Designing a nanobody against an Asn/Gln amidotransferase domain-containing protein

Our target is an Asn/Gln amidotransferase domain-containing protein from Mesangiospermae, possibly just one domain of it.

The target sequence: MIVDPVEIEKWVEKVLSENPKQLEQYRGGKTKLQGYFAGQVMKLSKGKANPGLLNKILLEKLNAKS

The starting nanobody, numbered sequentially like the target: EVQLVESGGGVVQPGGSLRLSCAASGSIFGVIMMAWYRQAPGKQRELVALIFSDGDTDSADSVKGRFTISRVNAKDTVYLQMNSLRPEDTALYYCYMLIFYFLDILAYWGQGTLVTVSS

Modelled complex:
Amino acid sequence: MIVDPVEIEKWVEKVLSENPKQLEQYRGGKTKLQGYFAGQVMKLSKGKANPGLLNKILLEKLNAKS
Amino acid sequence: EVQLVESGGGVVQPGGSLRLSCAASGSIFGVIMMAWYRQAPGKQRELVALIFSDGDTDSADSVKGRFTISRVNAKDTVYLQMNSLRPEDTALYYCYMLIFYFLDILAYWGQGTLVTVSS
């Protein structure tokens, strides 16, 4: 299980960059897409990302000002 | 609340096969993935195989080609088919489920089923 926030942040950024349509939908109010993004990060990390830290970083990136 | 119950463990000779089952029950929402972990005496718990909600799978290099994770669609039951078993596979095998609920990612563990590979 990976608890390095730098590594998890890289995975989150990659997932968001590869899913621009879903990110636009999330920012437009489809907040259930958070689970979709979490699943994509878990897949990219081959299940190694720490779920709590992943979720924290994911929410920070999803809710960042644009 | 989610409960995971493993079954199918036992004693088997090297080269043999076993199939583990994990049945999930309770308030199951937003399944992200299910997985099998194992822990041998004196060792850290390690990921063996995982399956995502879309059916994609992956497995540890140490079991690749020998272990297959699978899931019945529309059910929260996962299987681990273990072939060509080796003494090094002896461990307590745990079922794991990761779900998304509201703003949270929640992890659930079973109590484990013992697999012993010995002559």
């Amino acid at each position: 299980m990976i608890v390095d926030p730098v590594e998890i942040e890289k995975w989150v950024e990659k997932v968001l960059s590869e899913n621009p349509k879903q990110l636009e939908q999330y920012r437009g109010g489809k907040t259930k897409l958070q689970g979709y993004f979490a699943g994509q990060v878990m897949k990219l990390s081959k299940g190694k990302a720490n779920p709590g830290l992943l979720n924290k970083i994911l929410l920070e990136k999803l809710n960042a000002k644009s | 609340e989610v409960q995971l119950v493993e079954s199918g463990g036992g004693v088997v000779q090297p080269g043999g096969s076993l199939r583990l089952s994990c049945a999930a029950s309770g308030s199951i929402f937003g399944v992200i993935m299910m997985a099998w972990y194992r822990q041998a005496p004196g060792k850290q718990r390690e990921l063996v195989a995982l399956i995502f909600s879309d059916g994609d799978t992956d497995s540890a290099d140490s079991v690749k080609g020998r272990f297959t994770i699978s899931r019945v669609n529309a059910k929260d039951t996962v299987y681990l088919q273990m072939n060509s078993l080796r003494p090094e596979d002896t461990a307590l095998y745990y079922c794991y489920m990761l779900i998304f609920y509201f703003l949270d990612i929640l992890a659930y563990w079973g109590q484990g089923t013992l697999v012993t590979v010995s002559s």

Every structure and outcome here is a computed prediction, not an experimental measurement.

After Ile32→Phe in CDR1, the binder is predicted to show a large loss in affinity relative to the starting design, our running best. Ile32 only grazes the target's Ala38 and Gly39. The ring rests on Gly39, but binder Phe100 loses target Lys32, so the extra bulk may disturb neighboring packing.

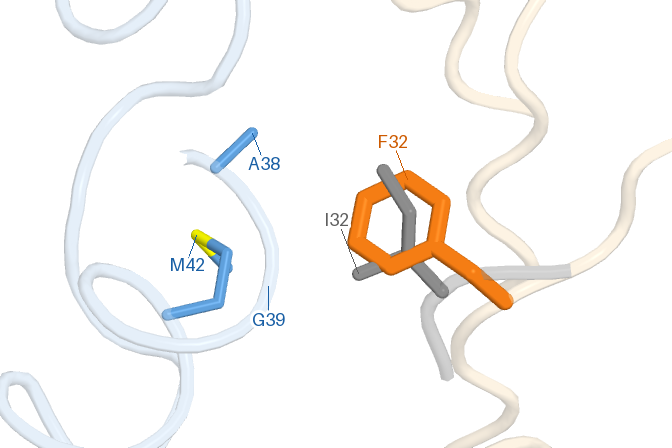
Ile32→Phe beside target Ala38, Gly39 and Met42, with the old side chain gray, the new one orange and target residues blue. Here and below, any dashes link polar atoms that lie close in one sampled model; the description keeps to bonds found in a majority of the models.

In our computational screen, Phe52→Pro in CDR2 leaves binding about unchanged. The ring's packing on target Met42 and Lys43 disappears, as do the salt bridges from binder Asp54 and Asp56 to Lys43. New contacts with target Gly35, Lys46 and Gly47 may compensate.

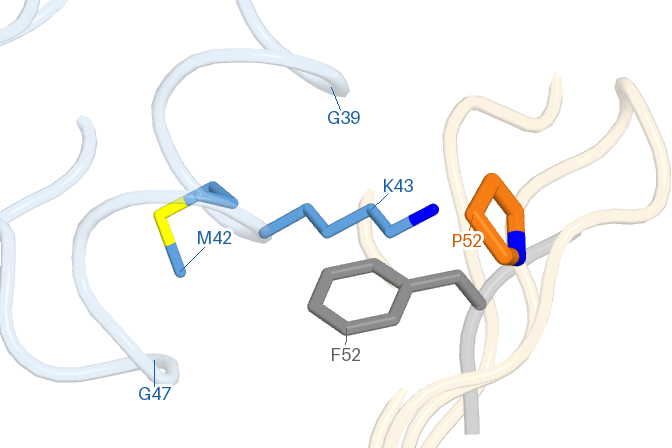
Phe52→Pro with target Gly39, Met42, Lys43 and Gly47.

With Asp56→Leu, also in CDR2, predicted affinity holds. Leucine keeps the packing against target Lys43 but cannot form aspartate's salt bridge, which suggests that this charge pair is dispensable.

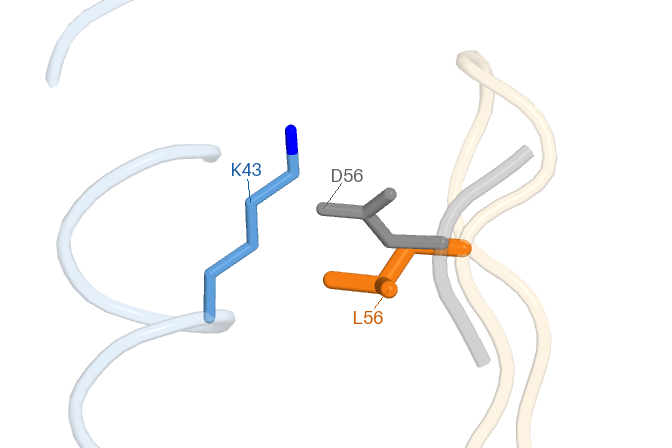
Asp56→Leu beside target Lys43.

In the variant combining Ile32→His in CDR1 and Asp58→His in CDR2, predicted recognition of the target is far poorer than in the running best. The original residues lie at the fringe of the interface, Ile32 near target Ala38 and Gly39, Asp58 near target Lys46. The variant has no reliable pose, so contacts cannot explain the loss.

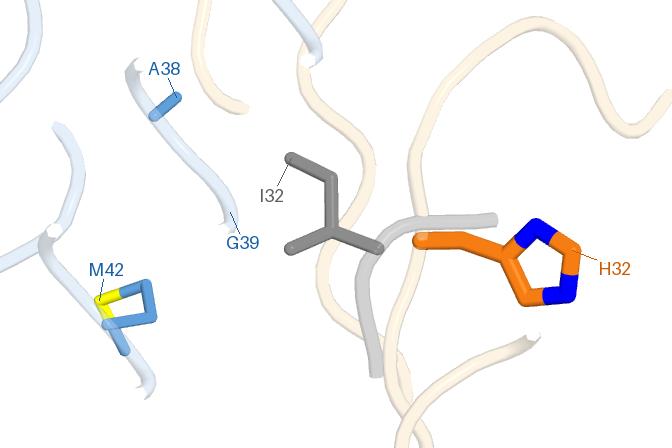
Ile32→His near target Ala38, Gly39 and Met42, with the variant laid onto the earlier design's pose.

Introduced into the running best, Asp56→Ser in CDR2 and Phe100→Tyr in CDR3 produce a predicted loss in binding. Serine gives up the salt bridge and hardly reaches target Lys43. Tyrosine keeps the packing on target Lys32, Gln34 and Gly35, and adds a hydrogen bond to the backbone of target Thr31. An extra hydrogen bond evidently guarantees nothing.

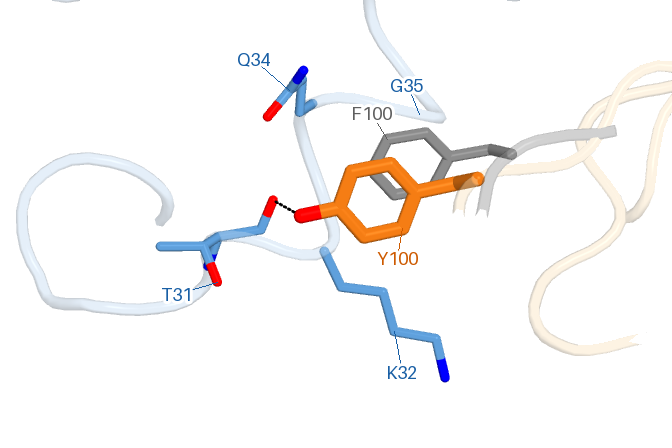
Phe100→Tyr with target Thr31, Lys32, Gln34 and Gly35.

After Asp104→Glu in CDR3, we expect parity in affinity with the running best. Both acids merely brush target Asn55, so the longer side chain seems to find nothing new.

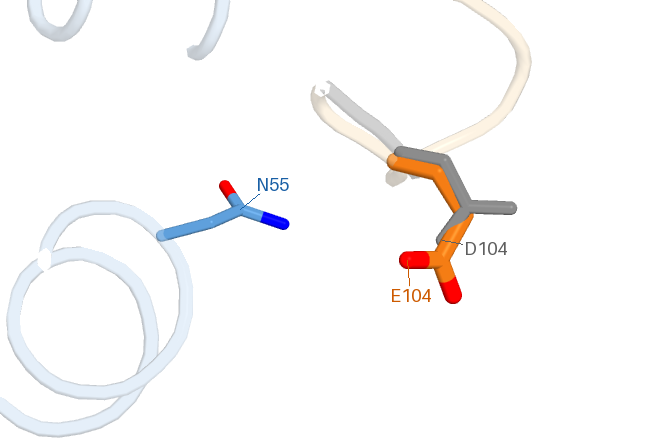
Asp104→Glu near target Asn55.

Together, Ile32→Pro in CDR1 and Leu103→Phe in CDR3 are predicted to weaken binding sharply. Position 32 trades its light touch on target Ala38 and Gly39 for packing on Gly35, while position 103 keeps its backbone hydrogen bonds to target Gln34 and Asn55. These contacts don't explain the loss, though proline might strain its loop.

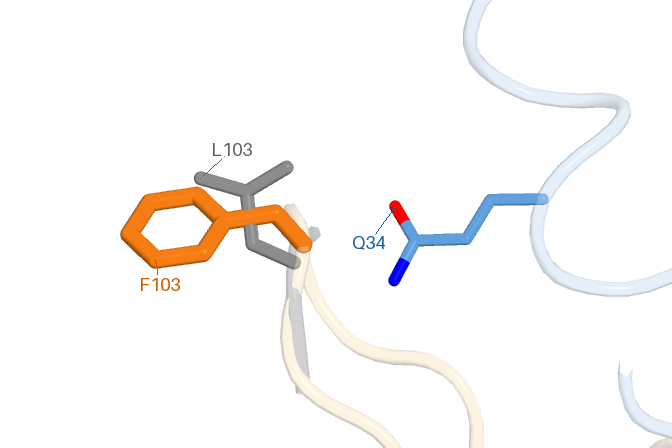
Leu103→Phe beside target Gln34.

With Asp56→Ser in CDR2 and Asp104→Phe in CDR3, computed affinity holds. This time serine replaces the salt bridge to target Lys43 with a hydrogen bond, and phenylalanine stays as marginal to target Asn55 as aspartate was. Serine's tolerance here casts suspicion on Tyr100 in the earlier pair, without proving it responsible.

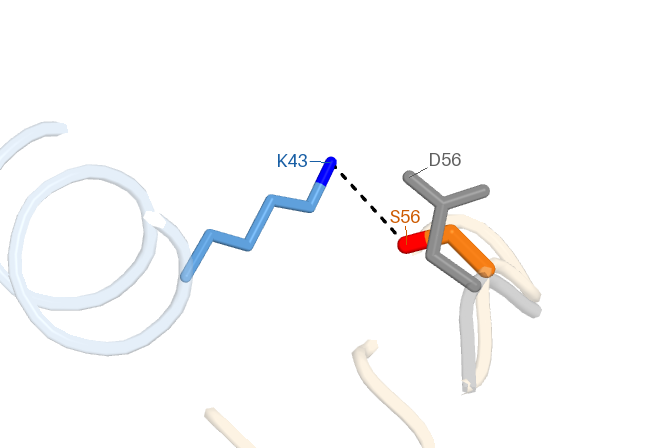
Asp56→Ser beside target Lys43.

In the Phe52→Trp variant, modelled recognition is far poorer than in the running best. The larger CDR2 ring keeps target Met42 and Lys43 and also reaches Lys46 and Gly47. But binder Met33 loses target Met42, and binder Phe100 loses target Lys32. Since proline is tolerated here, excess bulk is a plausible cause.

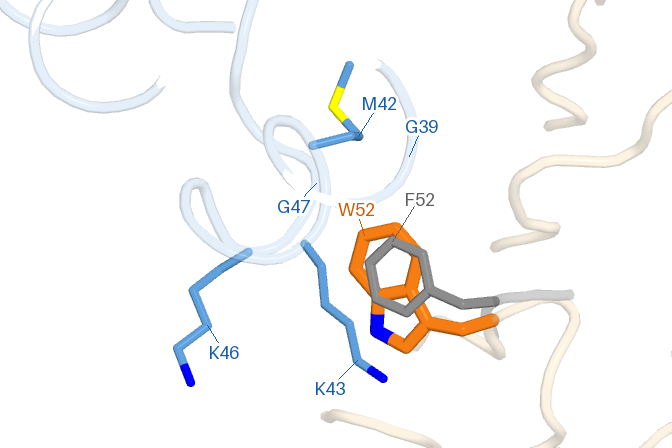
Phe52→Trp with target Gly39, Met42, Lys43, Lys46 and Gly47.

Introducing Asp54→Lys in CDR2 and Asp104→Arg in CDR3 produces a predicted loss in binding. Position 54 gives up its salt bridge to target Lys43 and finds no stable partner, while position 104 still only skims target Asn55. Binder Leu103 also loses its backbone hydrogen bond to Asn55. Added positive charge may suit this lysine-rich surface poorly, though we cannot separate the edits.

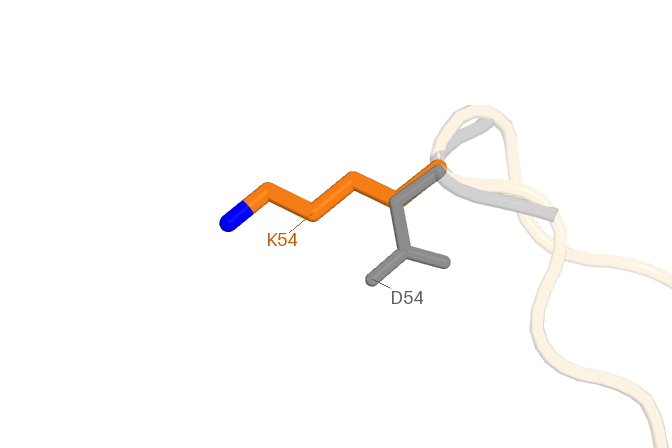
Asp54→Lys, with the old binder laid onto the new pose and no target residue close enough to draw.

After Leu98→Tyr in CDR3, the binder is expected to lose affinity relative to the running best. Both side chains pack on target Met42 and Pro51, and CDR1 even gains contacts. The contacts offer no explanation, although this nonpolar patch may prefer a compact aliphatic group to a polar-tipped ring.

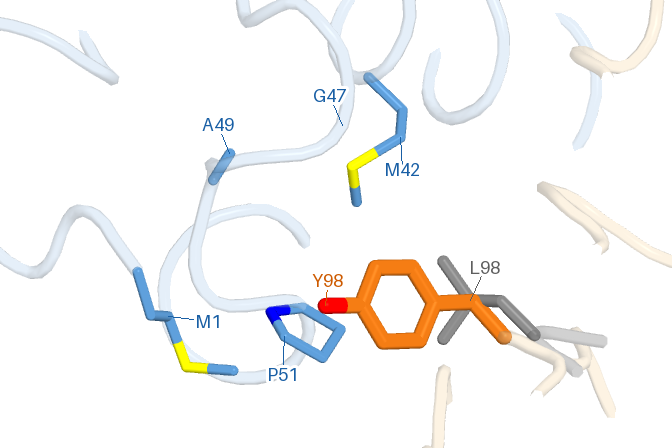
Leu98→Tyr with target Met42, Pro51 and their neighbors.

In our screen, Asp58→Glu in CDR2 is predicted to leave binding essentially unchanged. The charge is conserved, and the longer acid still makes only glancing contact with target Lys46.

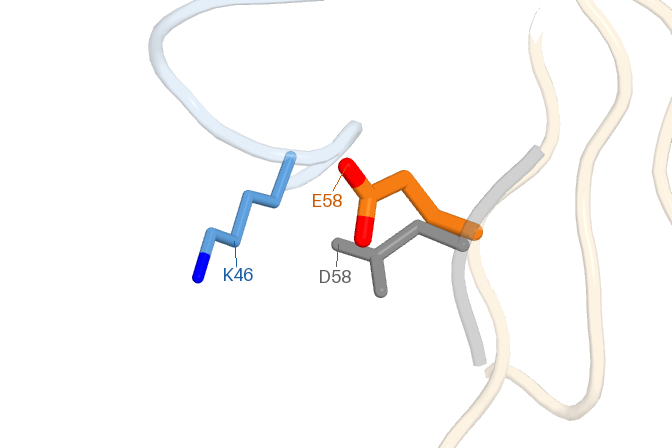
Asp58→Glu near target Lys46.

As a result of Phe100→Leu in CDR3, predicted affinity increases. Phenylalanine spans target Lys32, Gln34 and Gly35, whereas leucine packs only on Gln34. Elsewhere, binder Ile32 gains target Gly35, and the binder's framework Tyr37 packs on target Met1 and hydrogen-bonds to the backbone of target Gly47. Binder Phe52 leaves target Met42, and Asp54 loses its salt bridge. The smaller side chain may let the whole nanobody settle more favorably. We carry Leu100 forward in the new running best.

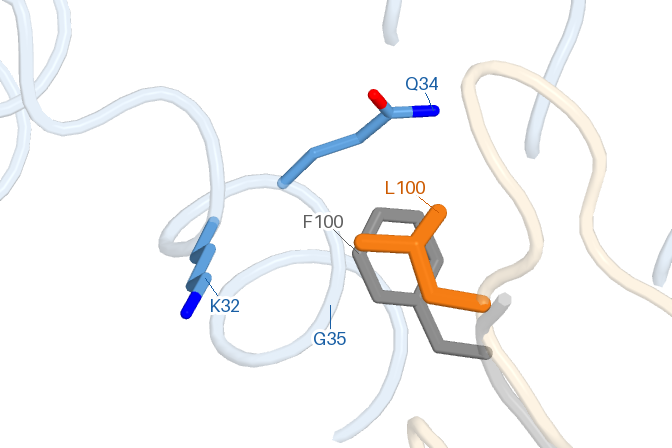
Phe100→Leu with target Lys32, Gln34 and Gly35.

In the variant with Phe52→Tyr in CDR2 and Ile105→Pro in CDR3, predicted recognition is far poorer than in the running best. The ring at 52 keeps target Lys43 but loses Gly39, while position 105 adds target Pro51 to its contact with Asn55. The pose shifts, restoring binder Asp54's salt bridge but costing Ile32 and Tyr37 their packing. Either edit could be responsible.

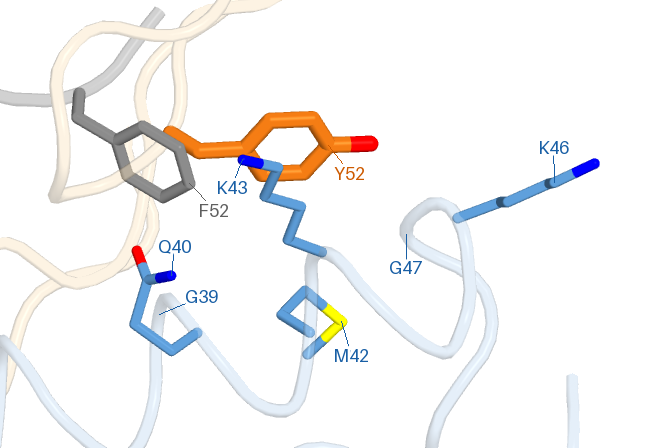
Phe52→Tyr with target Gly39, Lys43 and surrounding residues.

Introduced into the running best, Tyr96→His at the base of CDR3 produces a predicted loss in binding. Tyrosine packs on target Met42, while histidine makes no lasting contact. Binder Leu98 picks up Met42, but apparently this does not make up for the smaller, more polar ring.

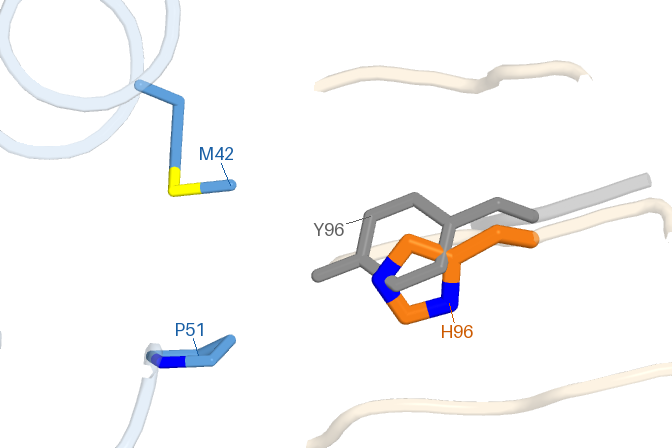
Tyr96→His with target Met42 and Pro51.

After Met33→Phe in CDR1, the binder is predicted to gain affinity over the running best. Methionine packs on target Met42 alone. Phenylalanine keeps that contact and also covers Gly39, while binder Leu100 gains target Gly35. Glycine leaves the helix surface exposed, and a flat ring at this position probably fits it well. Phe33 joins Leu100 in the running best.

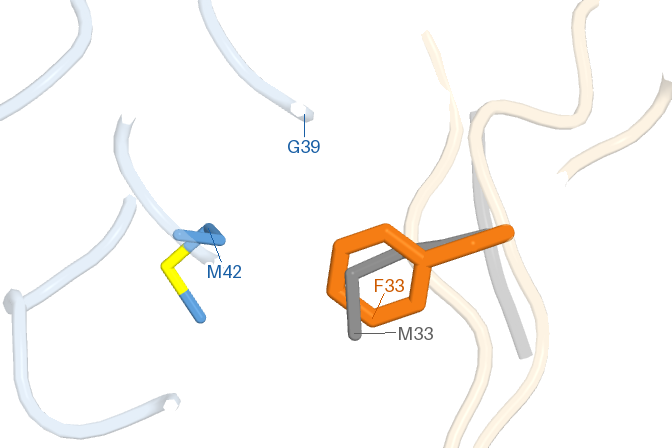
Met33→Phe with target Gly39 and Met42.

In our computational screen, Asp58→Asn in CDR2 weakens binding greatly. In the running best, Asp58 packs on target Lys43, whereas asparagine only brushes Lys46. Binder Phe33, Tyr37 and Leu50 lose their packing on target Gly39, Gly47 and Lys43, respectively. Negative charge may help position this loop among the lysines, at least in this background.

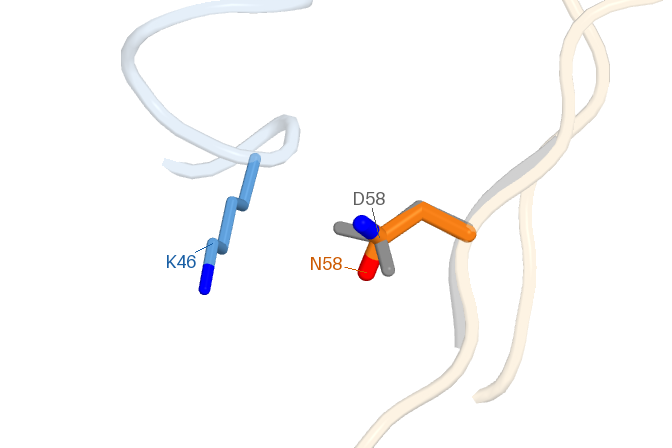
Asp58→Asn near target Lys46, with the old binder laid onto the new pose.

As a result of Asp54→Tyr and Asp58→Asn together in CDR2, predicted affinity increases over the running best. Asp54 has no stable contact by now, but tyrosine packs on target Tyr36 and hydrogen-bonds to Gln40. Asn58 packs on target Lys43, as aspartate does. Because Asn58 alone fares so poorly, the gain points to Tyr54, which may anchor the loop and make the charge at 58 unnecessary. We have no variant with Tyr54 alone, and both edits are carried forward.

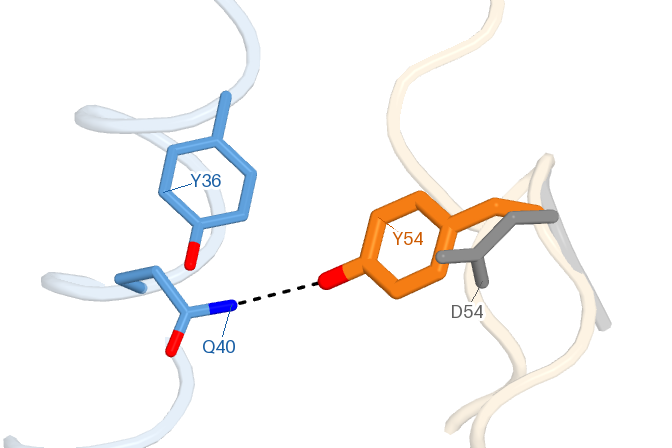
Asp54→Tyr with target Tyr36 and Gln40.

This is our overall best design, carrying Met33→Phe, Asp54→Tyr, Asp58→Asn and Phe100→Leu. Its interface is modelled with confidence, and it is predicted to bind far better than the start.

The final sequence: EVQLVESGGGVVQPGGSLRLSCAASGSIFGVIFMAWYRQAPGKQRELVALIFSYGDTNSADSVKGRFTISRVNAKDTVYLQMNSLRPEDTALYYCYMLILYFLDILAYWGQGTLVTVSS

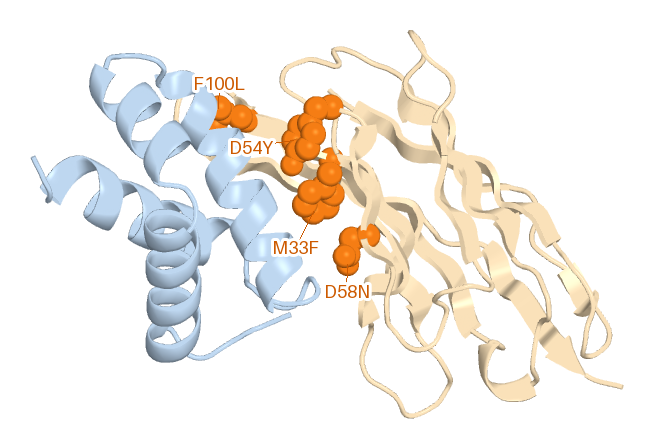
The whole final complex, with the target pale blue, the binder pale orange and the side chains that differ from the start as orange spheres.

So what does this target want? The predictions favor well-fitted packing along its helix from Lys32 to Lys43. On the binder, that means isoleucine at 32 against target Gly35, phenylalanine at 33 over target Gly39 and Met42, and leucine at 100 by target Lys32, Gln34 and Gly35. Tyrosine at 54 offers both a ring for target Tyr36 and a hydroxyl for Gln40. Binder Leu50, Phe52 and Asn58 surround target Lys43, whose salt bridges appear dispensable.

Around that core, the models favor keeping the binder's framework Tyr37 and Leu47 at the target's Lys46–Gly47 loop, tyrosine at 96, and leucine at 98 against target Pro51. Binder Leu103 supplies backbone hydrogen bonds to target Gln34 and Asn55, and Ile105 packs on target Ala38 and Asn55. Binder positions 56 and 104 look comparatively permissive.

The predictions argue against larger rings at binder positions 32, 52 and 98, histidine at 96, and asparagine at 58 without Tyr54. On evidence from paired edits only, they also discourage added positive charge and proline at 32 or 105. Above all, they favor side chains that fit without displacing their neighbors' contacts.